# Tuning a minibinder against a Brucella MazZ domain

The starting design is a 94-residue helical minibinder set against a dATP/dGTP diphosphohydrolase MazZ domain-containing protein from Brucella. The structures and outcomes here all come from computer prediction, not from experiments.

Target sequence: MTIPVINAVWLEEFIKWNFATFGPGRRTEGTIDHIRKELIEIETNPTDPKEWADIVLLALNGMARLDLSPEQIIKIIVAKQACNFIRRWPDWRHADPLKAVEHIREADTFNPFGSGPVPIAPREN

Starting binder: EEEIKEDLEIFKEDYDDIKEFLKRKKKKSDDPYIKEALKLIKAGDLKKLKELLEKIIEKSPGNKQFKRLYYIVEGLLISIENEKKHKKKKKKKQ

Predicted complex (target, then binder):
Amino acid sequence: MTIPVINAVWLEEFIKWNFATFGPGRRTEGTIDHIRKELIEIETNPTDPKEWADIVLLALNGMARLDLSPEQIIKIIVAKQACNFIRRWPDWRHADPLKAVEHIREADTFNPFGSGPVPIAPREN
Amino acid sequence: EEEIKEDLEIFKEDYDDIKEFLKRKKKKSDDPYIKEALKLIKAGDLKKLKELLEKIIEKSPGNKQFKRLYYIVEGLLISIENEKKHKKKKKKKQ
């Protein structure tokens, strides 16, 4: 028995199904509307992993409709996480847990929302 | 070139991430590859930077940070080409 893999082959099948089922086109406004509705489902049932999976699928749909190949979609996602890895982030222990954490930009070394320098999370080797 | 200058403005945050990383590496090393990489990103020459990173990774295959940089550059190239594609479609509609 093989472990399922979300790879280029899987994405190709997903894209073909999605376009056949929901039609062609960018569909940006409809996809955003669906994402907003799904965020409400997540707030209602935050421990149900299927609600979070719906966000992943909606995002993949949005990328596919930018005329990206399965391989390009994967490369963009990998690139985005690689970017996060090399960025600097504030220490989560000093951040508001109810708000999104933003990375530290060189021009914003001194956080205007705080009373002093932003504590920086330990670096990964 | 005018196209590179426009790309540097549109994708400024992406270019800055690469520059900041390379500047930090340059402070810890006099490696001529790092110096050349910084020169290339400042010039906006992503294709040559990608080629250079391939050489760096071949020499140091266990270095996660340069592999991450390679992925970032590859993704940025895709984003730039896709932006130009959609920009041309907008001009045709106007």

Binder helix 4 lies along the target helix running from Q72 to I86 and reaches the region around target D67. Binder helix 1 meets target I86 and the charged loops beyond it, including R87 and R105. Each variant is compared with the working design, the best so far.

## Helix 1 and the R105 loop

The first variant changes D to L at position 16 and K to Q at position 23, and predicted binding improves. Binder D16 has no steady contact, whereas leucine rests against target R105, probably along the arginine's hydrocarbon stem. Binder D17 and E20 gain salt bridges to R105, and R24 gains one to target E106, though E13 loses its bridge to target R87. Position 23 makes no steady contact either way, so leucine is the likelier cause, but it is not tested alone. Both substitutions enter the working design.

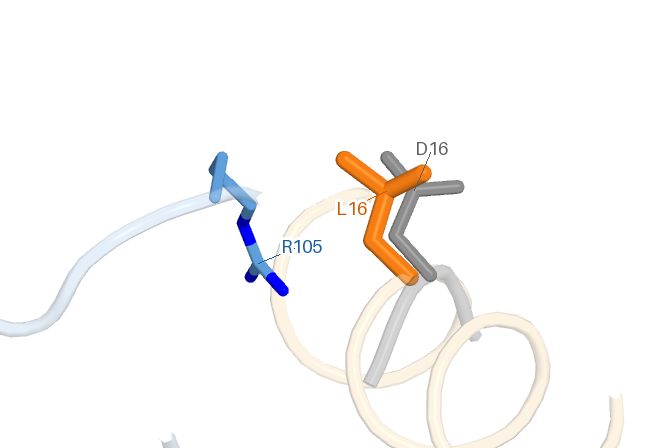
D to L at position 16 beside target R105, with the old side chain gray, the new one orange and the target blue. Here and below, any dashes link polar atoms that lie close in one sampled model; the description keeps to bonds found in a majority of the models.

## Along the target helix

Changing Y to W at position 71 and E to D at position 74 leaves predicted binding about the same. The larger ring keeps tyrosine's contact with target V78 and adds A82. The shorter acid keeps the salt bridge to target K75 but no longer packs against it. Neither is kept.

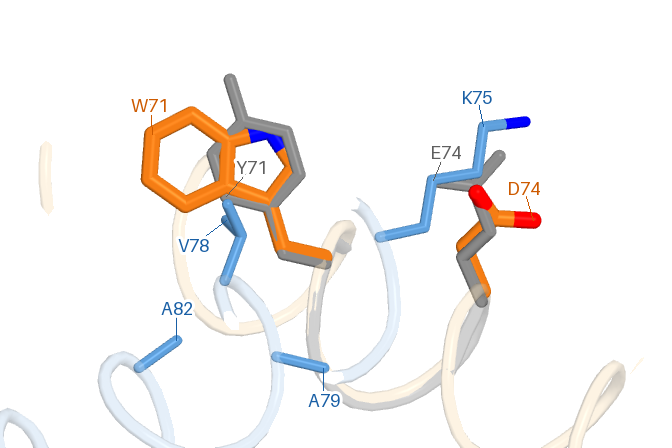
Y to W at position 71 and E to D at position 74, with target K75, V78, A79 and A82.

N to S at position 82 makes no real difference to predicted binding. Asparagine hydrogen-bonds to the backbone of target L66 and leans on L68, while serine only grazes L66. Those contacts appear dispensable, though N82 stays.

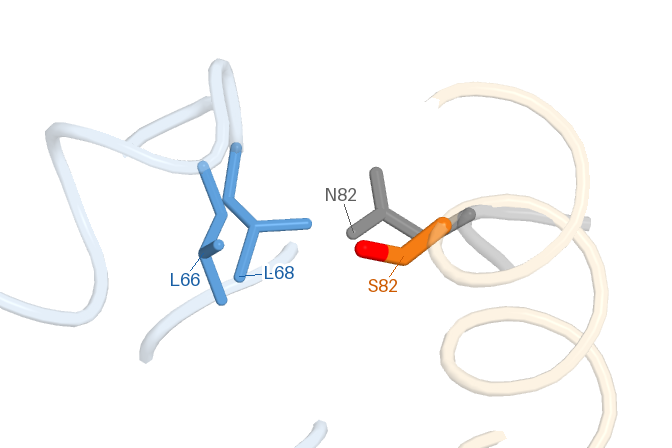
N to S at position 82, with target L66 and L68.

With F to L at position 21 and I to T at position 78, predicted binding is reduced. Leucine still meets target I86, as phenylalanine does. Isoleucine sits against target Q72, K75 and I76, and the smaller, more polar threonine loses K75. That thinner packing is the likelier cost, and the pair is dropped.

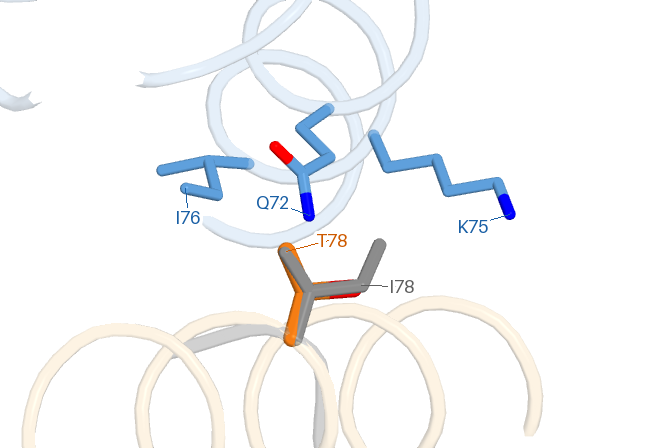
I to T at position 78 with target Q72, K75 and I76, the old binder overlaid on the new pose.

Predicted binding holds steady for F to W at position 21. Either ring lies against target I86, and the extra bulk finds no new partner, so F21 remains.

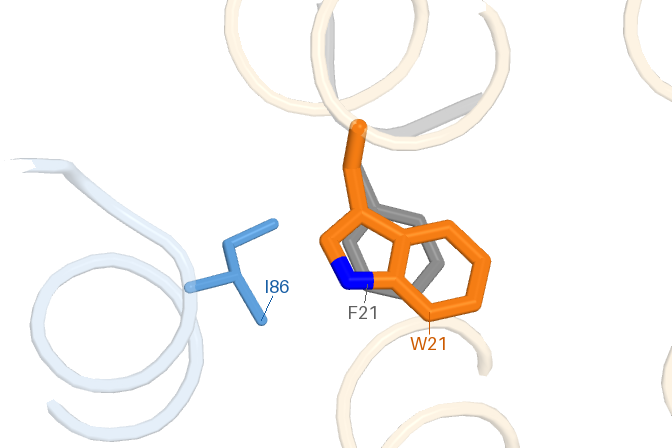
F to W at position 21, with target I86.

Pairing R to K at position 24 with I to L at position 78 reduces predicted binding. Arginine hydrogen-bonds to the backbone of target I86, packs against R88 and pairs with E106. Lysine has the same charge but lacks the broad guanidinium group, and holds none of these contacts. Leucine, branched differently from isoleucine, loses target I76. Either loss could be responsible, and both substitutions are discarded.

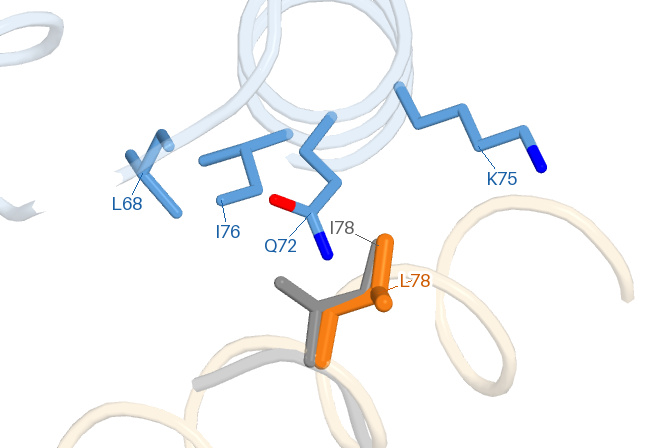
I to L at position 78, with target L68, Q72, K75 and I76.

Y to F at position 71 leaves predicted binding unchanged. The ring still touches target V78, suggesting the hydroxyl adds little. The working design keeps tyrosine.

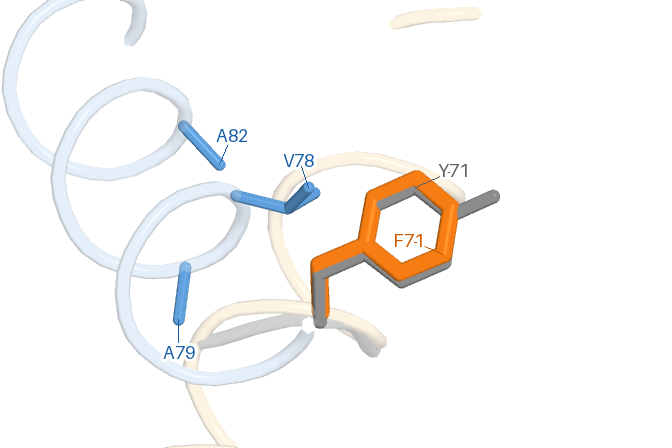
Y to F at position 71, with target V78, A79 and A82.

## Around target I86 and D67

Combining F to L at position 21 with K to V at position 89 has little effect on predicted binding. Leucine maintains contact with target I86, while valine gives up lysine's salt bridge to target D67. Neither is adopted, but leucine's tolerance here points further toward threonine 78 as the earlier problem.

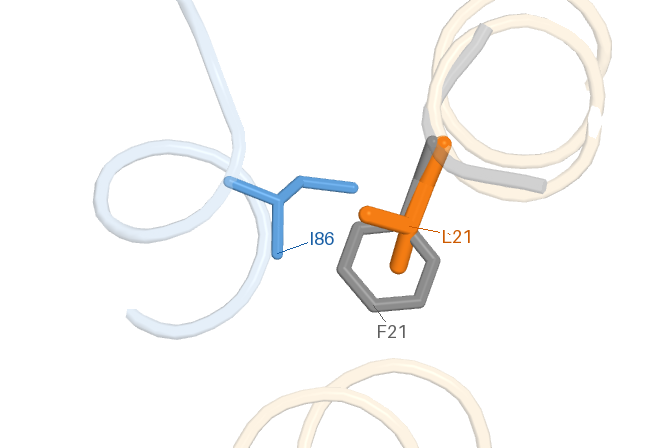
F to L at position 21, with target I86.

For F to A at position 21 with R to L at position 68, predicted binding is again level. Even alanine reaches target I86, and leucine covers the same A82, F85 and I86 as arginine. Position 68 seems to supply nonpolar packing more than charge. The working design stays as it is.

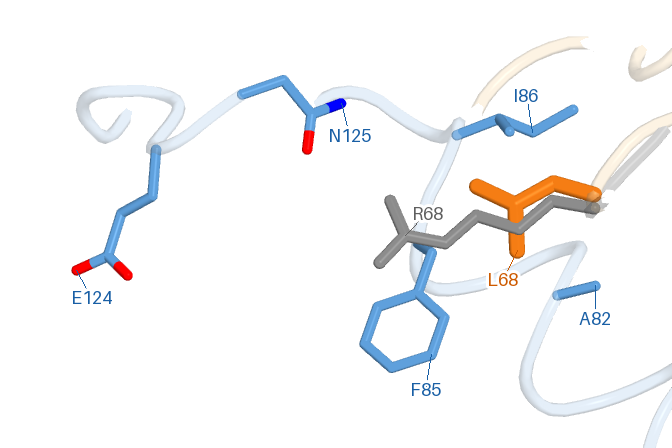
R to L at position 68, with target A82, F85, I86, E124 and N125.

K to M at position 89 also leaves predicted binding where it was. The uncharged methionine loses the bridge to target D67 and just brushes target R26. As with valine, the bridge looks optional, but K89 is retained.

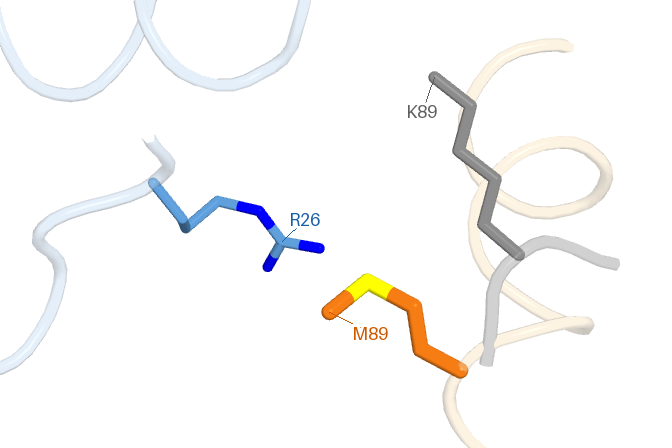
K to M at position 89 with target R26, the old binder overlaid on the new pose.

## The R105 loop and the middle of helix 4

When E to D at position 13 accompanies I to R at position 78, predicted binding is sharply reduced. The shorter aspartate loses glutamate's salt bridge and backbone hydrogen bond with target R105. Arginine abandons isoleucine's packing and puts a positive charge near target K75, while binder N82 and H86 lose contacts with target L66. Repulsion and poor fit at 78 plausibly loosen helix 4, though position 13 may share the blame. Both are rejected.

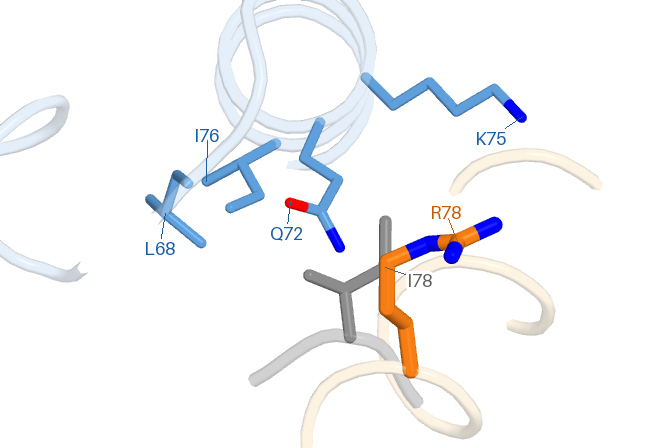
I to R at position 78, with target L68, Q72, K75 and I76.

Y to Q at position 71 improves predicted binding. Glutamine packs against target V78 just as tyrosine does, so the contacts do not explain the gain. A slimmer, polar side chain may simply suit this spot better than a ring. Q71 joins the working design.

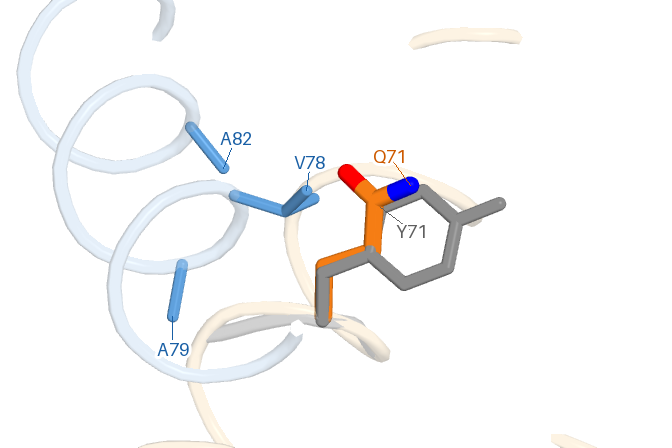
Y to Q at position 71, with target V78, A79 and A82.

Predicted binding is reduced by L to R at position 16. Arginine still lies against target R105, but now brings like charges together. Binder E13 also loses its backbone hydrogen bond, and D17 its packing on target R87. Repulsion is a reasonable explanation, and L16 stays.

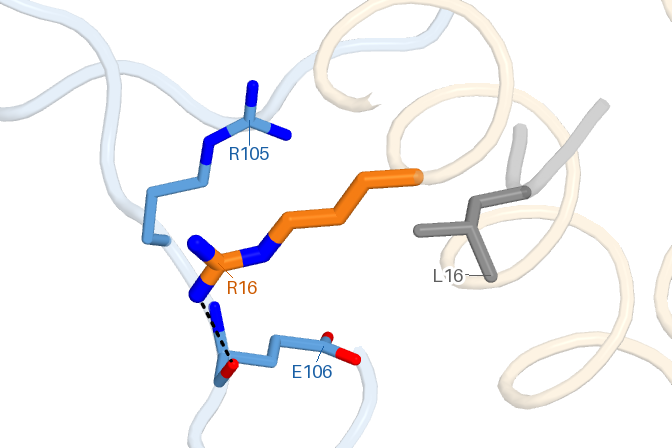
L to R at position 16, with target R105 and E106.

## The margins and the helix 1 face

K to G at position 19 yields essentially the same predicted binding. Lysine has no steady partner, and glycine scarcely meets target F110. Binder L8 and L16 pick up contacts in the target's tail while E13 loses its backbone hydrogen bond, with no net benefit. K19 remains.

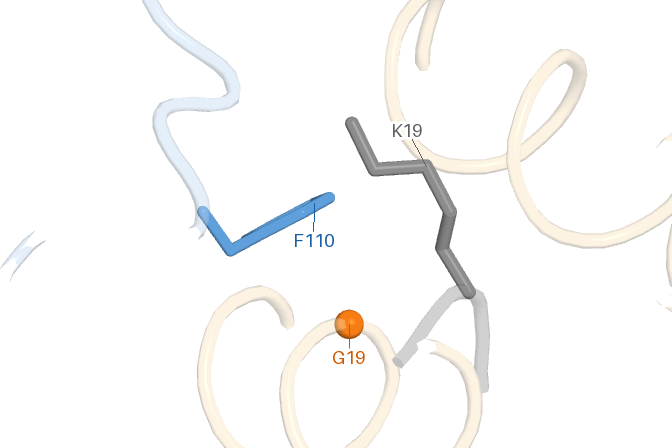
K to G at position 19, with target F110.

K to R at position 42 does not shift predicted binding. Neither side chain on binder helix 2 engages the target steadily, and the substitution is set aside.

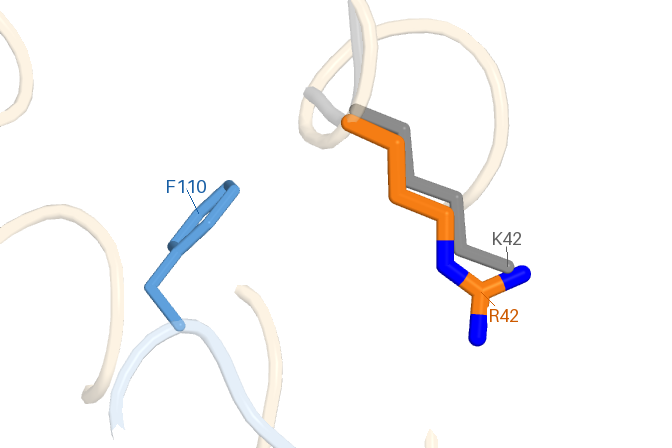
K to R at position 42, with target F110.

E to A at position 20 together with F to A at position 21 reduces predicted binding. Glutamate's packing and salt bridge with target R105 vanish, and the alanines only skim target E106 and I86. Binder E13, L16 and D17 also lose contacts with R105. Alanine 21 is tolerated in an earlier pairing, so losing E20 probably matters more, even though it sits near the like-charged E106. Neither is kept.

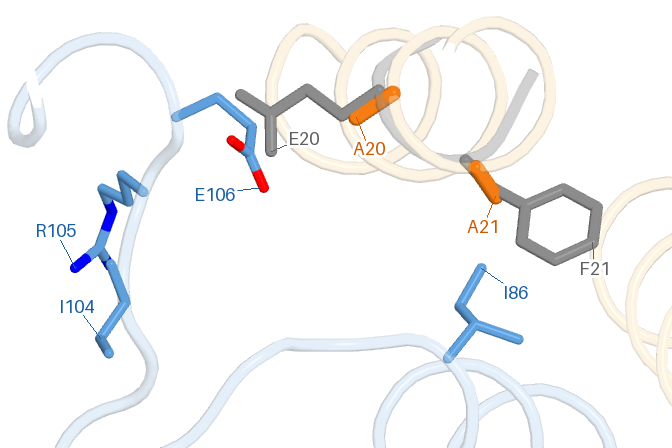
E to A at position 20 and F to A at position 21, with target I86, I104, R105 and E106.

## What this target wants

The best design carries L16, Q23 and Q71. Its predicted binding is greatly improved over the start, and its interface is modelled with confidence.

Final binder: EEEIKEDLEIFKEDYLDIKEFLQRKKKKSDDPYIKEALKLIKAGDLKKLKELLEKIIEKSPGNKQFKRLYQIVEGLLISIENEKKHKKKKKKKQ

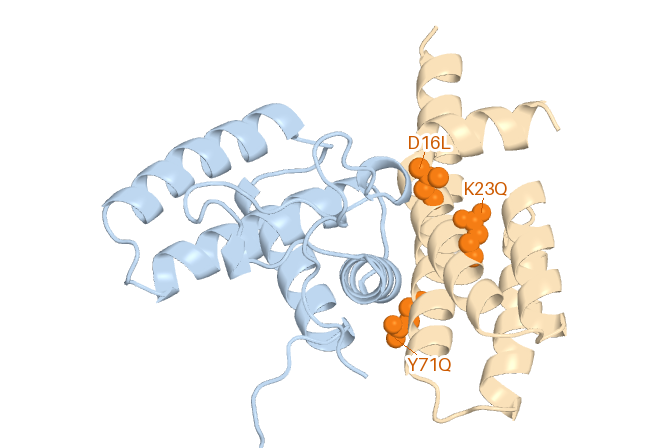
The final complex, with the target pale blue, the binder pale orange and side chains differing from the start as orange spheres.

On helix 1, the predictions favor surrounding target R105 with acids at binder positions 13, 17 and 20 and a nonpolar leucine at 16. They also favor keeping R24, which links target I86, R88 and E106.

On helix 4, they favor isoleucine at 78 against target Q72, K75 and I76, and glutamine over an aromatic ring at 71. Positions 68 and 72 cover the nonpolar patch around target A82 and I86, where 68 accepts arginine or leucine and I72 is untested. Positions 21, 82 and 89 look forgiving.

The predictions argue against positive charge facing target R105 or K75, and against stripping both 20 and 21 to alanine. Replacing I78 also looks risky: every variant that does so has reduced predicted binding, though each carries a second substitution.